# Fitting an antibody to a sulfotransferase surface

How does an antibody grip a helical surface rich in alanine? Such small side chains offer little to wrap around, while the polar and charged groups among them are costly to bury without a partner. We meet this problem in an aryl-sulfate sulfotransferase from Alphaproteobacteria, possibly just one domain of it.

Here is the target: MIRKHSASLHGHRTSFSLEDEFWAELKAIATARAVPLAALISEIDDNRAPESNLSSALRIHVLSWLKNRS

And here is our starting antibody Fv: VH: QVQLVQSGAEVKKPGASVKVSCKASGYTFTDYLIHWVRQAPGQGLEWMGWIYPRYGTTNYAQKVQGRVTMTADTSTSTAYMDLRSLRSDDTAVYYCARFPVDYGLDVWGQGTTVTVSS VL: DIVMTQTPLSLSVTPGQPASISCKSSQSLLLDGVDGFLYWYLQKPGQPPQLLIYEASKRFSGVPDRFSGSGSGTDFTLKISRVEAEDVGIYYCMQLLGGRVTFGQGTKVEIK

Predicted structure:
């Protein structure tokens, strides 16, 4: 199930869409790093390529984290 | 309704150990950190550490490093804090609290009084 | 470790009047433009702490709009626009930068 989410980034609300599975893993990453979810999303947004959208950058981050965690 | 229910009061002698339990209900236990925070009589809040039940990973406050072990039993949705080599200045109310990354420590247990006296 | 310093440590307020509590950190809590590492709690007498403010300025669910948080970097403020009897207790700021927590000393708020 894909759902719309919002985060406060640099003082502005930003919307993105993620499947429930990716959203759950993104929260797990933030929890494992003991950082607020907004801080993790801001970091990913700040480091993404200008051409990539935020939803895609978030999915790729989750994928990379899962592949490197084993 | 999200709840954290802690074990009952403990009276211990110096040098003993205490293990406080924190049973979670109403949410997915493995999704959230559990923090432990204590409060000595008439004093402020003092963070002791956290456990992430999903991975069993922990982070402990420097003051209690080496004397504390935090564990989680995912089959019973229960977190534990084991404090060893007790001293009189460990007398406090011990709280567990869950940490959703969206909000901070949003749900707290009722507290467990641990009294260390000779 | 990051030291959190609250002022005042005690505050006596006439009902219906404003109150303001300062929290200063020994290091900036701003990381990549995010002040999401600062929280405010209220501990009412005989109760565990309860969350008021997260991400420096956002009210938690059920918290009245007379509570507001502001600040950035090292300087943070909790304001109560009109203090009520149920607001009595000890207020704590908390930081979580680097996955380690410290609390301020607490500010006791009383009605006079």
């Amino acid at each position: 199930m894909i759902r719309k989410h919002s985060a406060s980034l640099h003082g502005h609300r930003t919307s993105f869409s993620l499947e429930d599975e990716f959203w759950a893993e993104l929260k797990a990453i933030a929890t494992a790093r003991a950082v607020p979810l907004a801080a993790l999303i801001s970091e990913i947004d700040d480091n993404r390529a200008p051409e990539s959208n935020l939803s895609s950058a978030l999915r790729i981050h989750v994928l990379s984290w899962l592949k490197n965690r084993s | 309704q999200v709840q954290l229910v802690q074990s009952g009061a403990e009276v211990k002698k110096p040098g003993a150990s205490v293990k406080v339990s924190c049973k979670a209900s109403g949410y997915t236990f493995t999704d959230y950190l559990i923090h432990w925070v204590r409060q000595a009589p008439g004093q402020g809040l003092e963070w002791m550490g956290w456990i992430y039940p999903r991975y069993g990973t922990t982070n402990y406050a420097q003051k209690v490093q080496g004397r504390v072990t935090m564990t989680a039993d995912t089959s019973t949705s229960t977190a534990y804090m084991d404090l060893r080599s007790l001293r009189s200045d460990d007398t406090a109310v011990y709280y567990c609290a869950r940490f959703p990354v969206d909000y901070g420590l949003d749900v707290w247990g009722q507290g467990t009084t641990v009294t260390v006296s000779s | 470790d990051i030291v959190m310093t609250q002022t005042p440590l005690s505050l006596s307020v006439t009902p219906g009047q404003p109150a303001s509590i300062s929290c200063k950190s020994s290091q900036s809590l701003l990381l990549d433009g995010v002040d999401g590492f600062l929280y405010w709690y209220l501990q009412k007498p005989g109760q565990p702490p309860q969350l008021l403010i997260y991400e420096a300025s956002k009210r938690f669910s059920g918290v009245p709009d007379r509570f507001s948080g502001s600040g950035s970097g090292t300087d943070f403020t909790l304001k109560i626009s009109r203090v009520e009897a149920e607001d009595v207790g000890i207020y704590y700021c908390m930081q979580l930068l680097g996955g380690r927590v410290t609390f301020g000393q607490g500010t006791k708020v009383e009605i006079k």

HC and LC mark the binder's heavy and light chains, each numbered sequentially. Every structure and binding outcome here is computed, and none is measured.

## The HC and LC loops

We begin with V to Y at HC position 101, G to V at LC position 36 and E to F at LC position 55, which are predicted to make the binder inferior to the start. Neither design settles into a reliable placement, so contacts cannot tell us why.

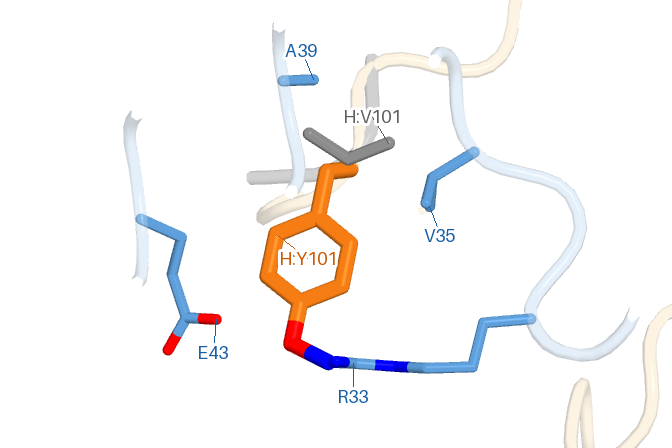
V to Y at HC position 101, with the old binder laid onto the new pose, shows the old side chain in gray, the new in orange and target R33, V35, A39 and E43 in blue. Throughout, dashed lines are the polar contacts of just the one model drawn; some don't hold up in repeat predictions, and the text doesn't count them.

With L to T at HC position 33, G to F at LC position 33 and G to N at LC position 36, the binder is expected to bind less tightly. Its placement is again too uncertain to interpret, and the start remains the running best.

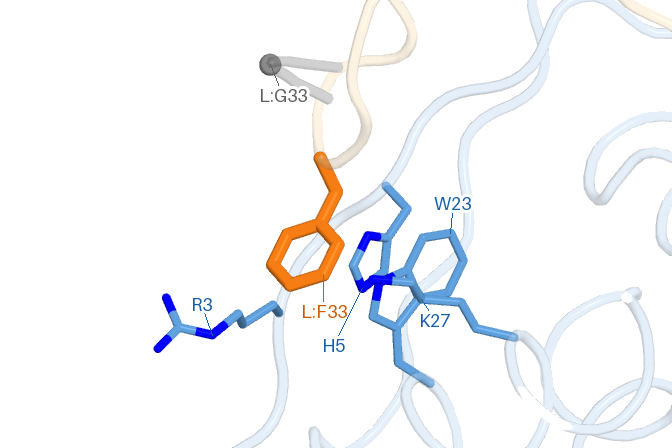
G to F at LC position 33 appears with target R3, H5, W23 and K27, the old binder laid onto the new pose.

It would seem that D to T at HC position 31 and G to Y at LC position 36 leave predicted affinity far higher. Now we have an interface to read. LC Y36, in the first light-chain loop, hydrogen-bonds to the backbone of target S8 and lies against target P36, A38, A39 and S42. HC T31 only grazes target T31. A broad ring plausibly suits these small side chains, although the edits are not tested separately. We carry both forward.

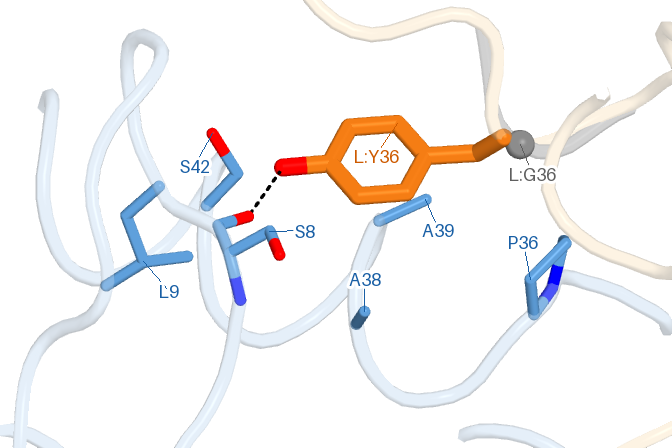
G to Y at LC position 36 appears with target S8, L9, P36, A38, A39 and S42.

## Around target S8 and S42

As a binder, the mutant with Y to L at LC position 36 is predicted to be far inferior to the running best. Leucine still covers target A38 and A39, but gives up target P36, S42 and the backbone hydrogen bond. Elsewhere, LC K58 loses target S8 and HC V101 loses target K27, while HC Y55 gains target A32. In these surroundings, covering the alanines alone seems insufficient.

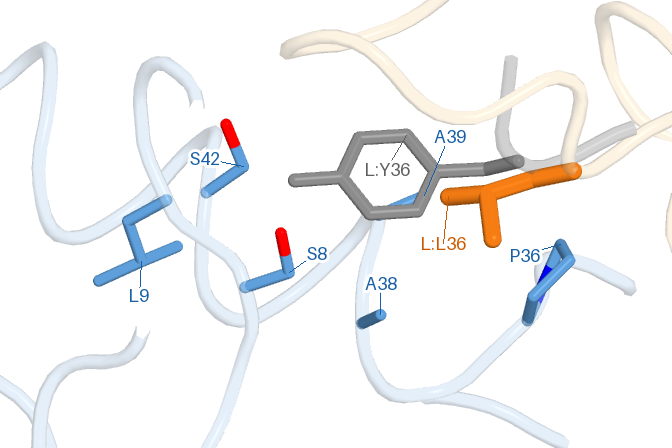
Y to L at LC position 36 appears with target S8, L9, P36, A38, A39 and S42.

With D to A at HC position 102 and D to E at LC position 32, we expect far looser binding. HC D102 forms a salt bridge with target K27, which alanine cannot do. LC D32 touches target H10 and hydrogen-bonds to target S42, but sits near the negative target D46, and glutamate keeps that like charge. Either edit could hurt; the mutant has no dependable pose to consult.

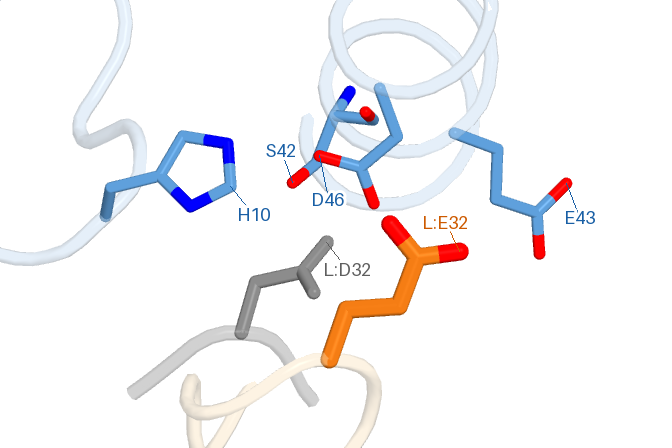
D to E at LC position 32 is overlaid on the earlier pose, with target H10, S42, E43 and D46.

Three LC edits, L to H at position 31, D to S at position 32 and Y to P at position 36, seem to leave computed affinity about where it was. Proline keeps only the contacts with target A38 and A39, and LC K58 loses target S8. However, LC H31 stays against target A39 and adds a hydrogen bond to its backbone, while LC S32 hydrogen-bonds to target D46 and, through its own backbone, to target H10. New packing also appears at LC V34 and E55. These gains may offset the missing ring. We keep the running best.

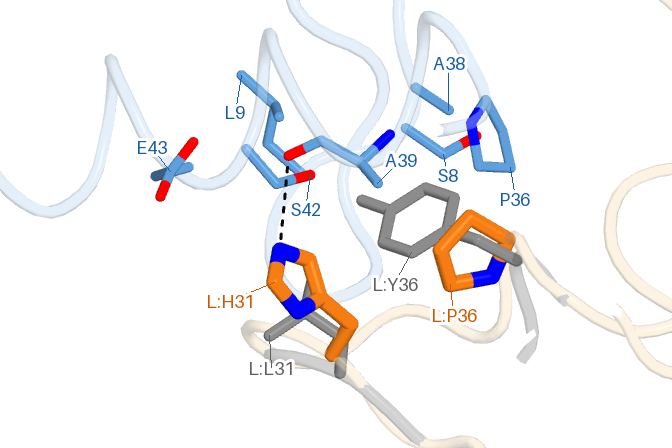
Y to P at LC position 36 and L to H at LC position 31 appear with target S8, L9, P36, A38, A39, S42 and E43.

## Along target T31 to A39

Together, W to R at HC position 50, D to S at HC position 102 and Y to S at LC position 36 are predicted to make a far inferior binder. They remove a ring on target A34, the charge paired with target K27 and the tyrosine reaching target S8. No credible pose remains, and we cannot apportion the blame.

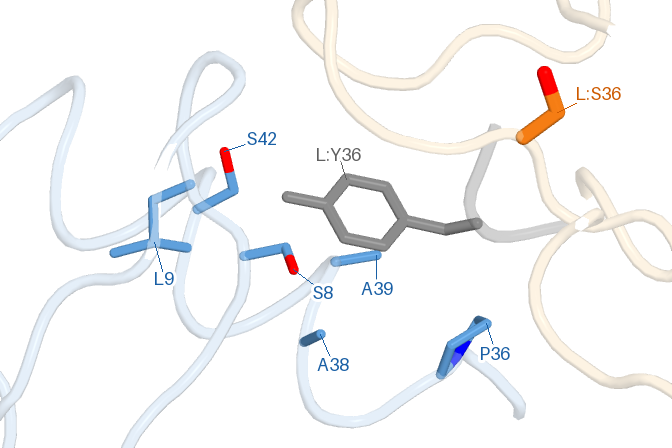
Y to S at LC position 36 is overlaid on the earlier pose, with target S8, L9, P36, A38, A39 and S42.

With Y to L at HC position 55, the binder is expected to bind more tightly. In the second heavy-chain loop, tyrosine leans on target R69 and hydrogen-bonds to it, whereas leucine merely brushes target A32. The contacts do not explain the gain, but this mutant becomes the running best.

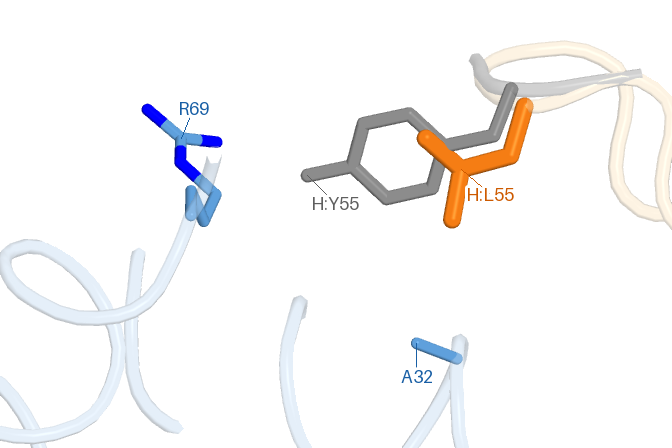
Y to L at HC position 55 appears with target A32 and R69.

It would seem that Y to R at HC position 52, Y to I at LC position 36 and G to L at LC position 99 leave predicted affinity far lower. The mutant cannot be placed reliably. A charge replaces the ring covering target T31 and A32, the LC tyrosine disappears, and bulk arrives where glycine skims target A34. Any of these could contribute.

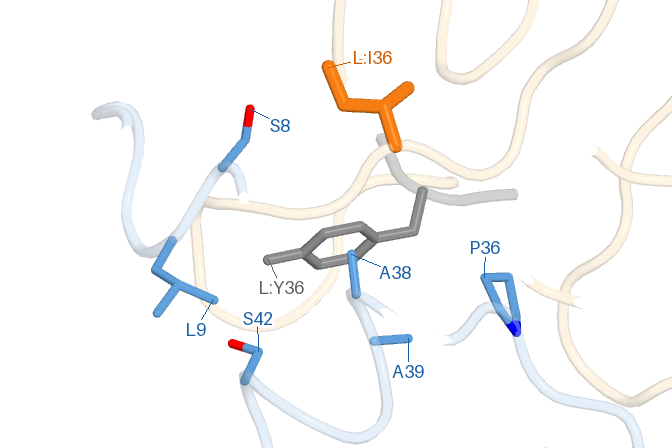
Y to I at LC position 36 is overlaid on the earlier pose, with target S8, L9, P36, A38, A39 and S42.

On its own, W to V at HC position 50 is predicted to make the binder far inferior to the running best. Tryptophan rests on target A34, and with valine the whole placement becomes uncertain. Alanine projects so little that the binder probably has to supply the reach.

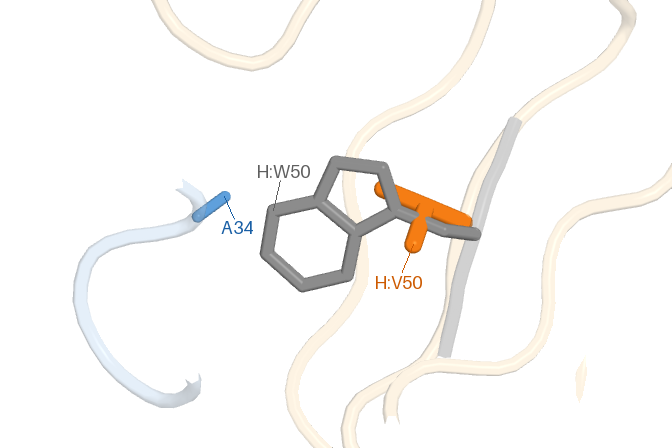
W to V at HC position 50 is overlaid on the earlier pose, with target A34.

With F to I at LC position 37, we expect a far weaker hold. Phenylalanine spans target P36 and A39. Isoleucine touches only the proline, and LC L31 loses target A39 too, suggesting that the ring also supports nearby packing.

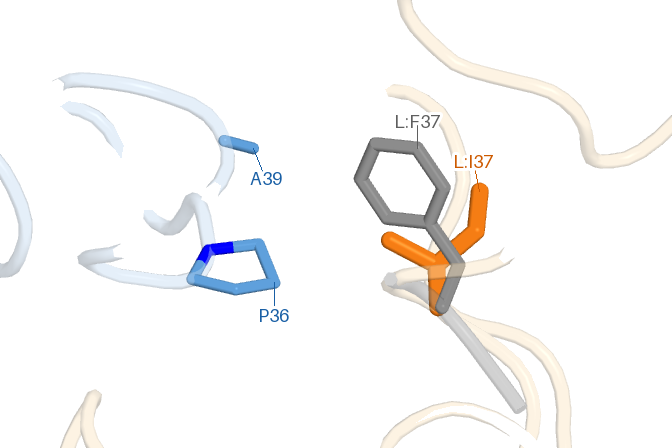
F to I at LC position 37 appears with target P36 and A39.

Pairing L to M at HC position 55 with Y to I at LC position 36 appears to leave modelled affinity far lower. There is no trustworthy pose. HC L55 makes little contact, whereas LC Y36 links target S8 to the helix bearing target A39, so we may suspect the LC edit without having isolated it.

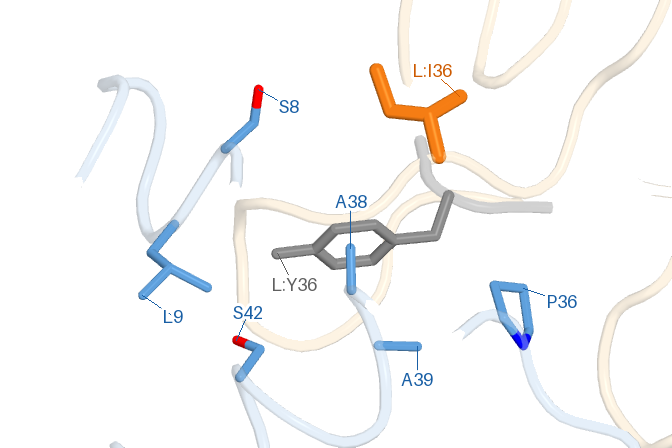
Y to I at LC position 36 is overlaid on the earlier pose, beside target S8, L9, P36, A38, A39 and S42.

## The first LC loop and the third HC loop

For binding the target, T to D at HC position 31, P to D at HC position 100 and D to N at LC position 32 are predicted to make the mutant superior to the running best. LC N32 preserves the contacts with target H10 and S42 and now rests against target D46, plausibly because the repulsion is gone. HC position 31 still only grazes target T31, and HC position 100 makes no lasting contact either way. Meanwhile, HC F99 gains target A34 and V35, and LC Y36 loses target P36. We cannot divide the credit, and all three edits go forward.

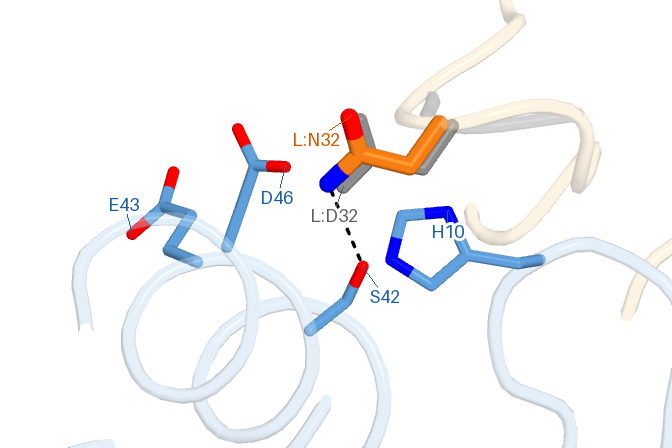
D to N at LC position 32 appears with target H10, S42, E43 and D46.

With three HC edits, D to L at position 31, Y to K at position 32 and V to W at position 101, the binder is expected to bind less tightly. The first two positions skim target T31 before and after. Tryptophan keeps valine's contact with target K27 and its backbone hydrogen bond to target L37, but loses target A30 and T31. The HC D102 salt bridge also goes, as does the hydrogen bond from LC E55 to target S8. Perhaps the larger ring fits poorly here.

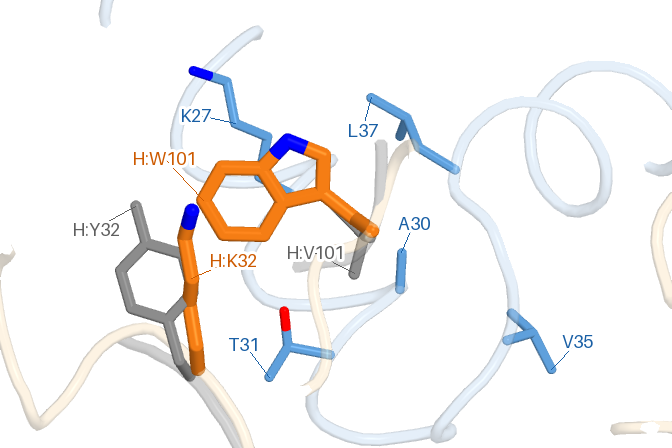
V to W at HC position 101 and Y to K at HC position 32 appear with target K27, A30, T31, V35 and L37.

It would seem that F to L at LC position 37 leaves predicted affinity far lower. Like isoleucine, leucine holds target P36 but misses target A39. HC V101 gains target P36, but LC N32 loses target H10 and LC E55 loses target S8. Neither branched side chain appears able to replace the flat ring.

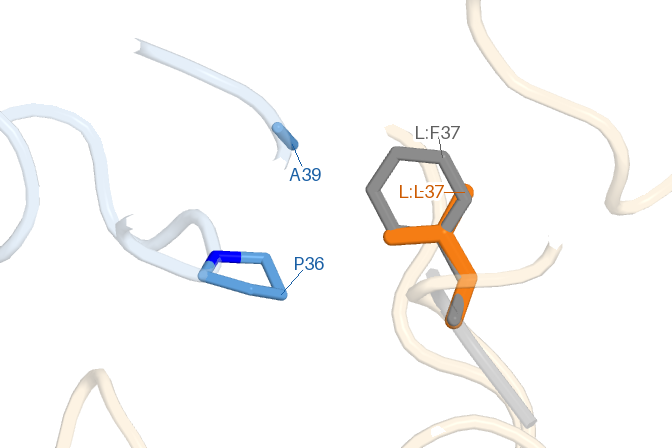
F to L at LC position 37 appears with target P36 and A39.

## The whole interface

The overall best differs from the start by HC L55, HC D100, LC N32 and LC Y36, and is predicted to bind far more tightly.

Here is its sequence: VH: QVQLVQSGAEVKKPGASVKVSCKASGYTFTDYLIHWVRQAPGQGLEWMGWIYPRLGTTNYAQKVQGRVTMTADTSTSTAYMDLRSLRSDDTAVYYCARFDVDYGLDVWGQGTTVTVSS VL: DIVMTQTPLSLSVTPGQPASISCKSSQSLLLNGVDYFLYWYLQKPGQPPQLLIYEASKRFSGVPDRFSGSGSGTDFTLKISRVEAEDVGIYYCMQLLGGRVTFGQGTKVEIK

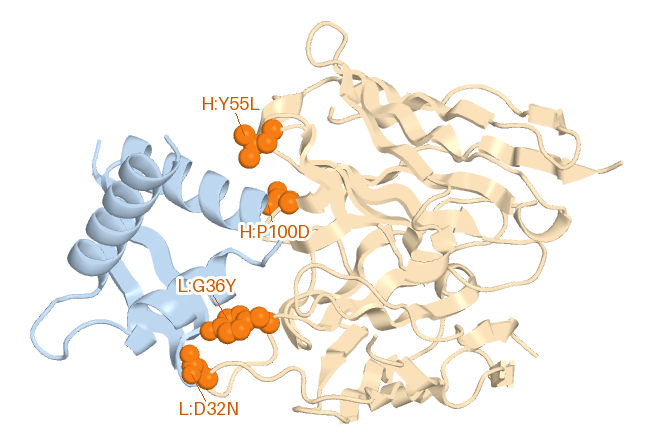
The final complex shows the target in pale blue, the binder in pale orange and side chains that differ from the start as orange spheres.

So what does this target want? The predictions favor aromatic rings over its small side chains: HC W50 on target A34, LC F37 across target P36 and A39, and LC Y36 over target A38 and A39, with hydrogen bonds to target S8 and S42. Swapping any one for the aliphatic residues tried costs heavily, although neighbouring edits may compensate for the tyrosine. At HC position 55, by contrast, leucine is preferred to tyrosine.

More tentatively, since these edits come in groups, the predictions favor a compact valine at HC position 101, an acid at HC position 102 facing target K27, and a neutral polar side chain at LC position 32. They argue against trimming the three rings, crowding HC position 101 or placing negative charge beside target D46.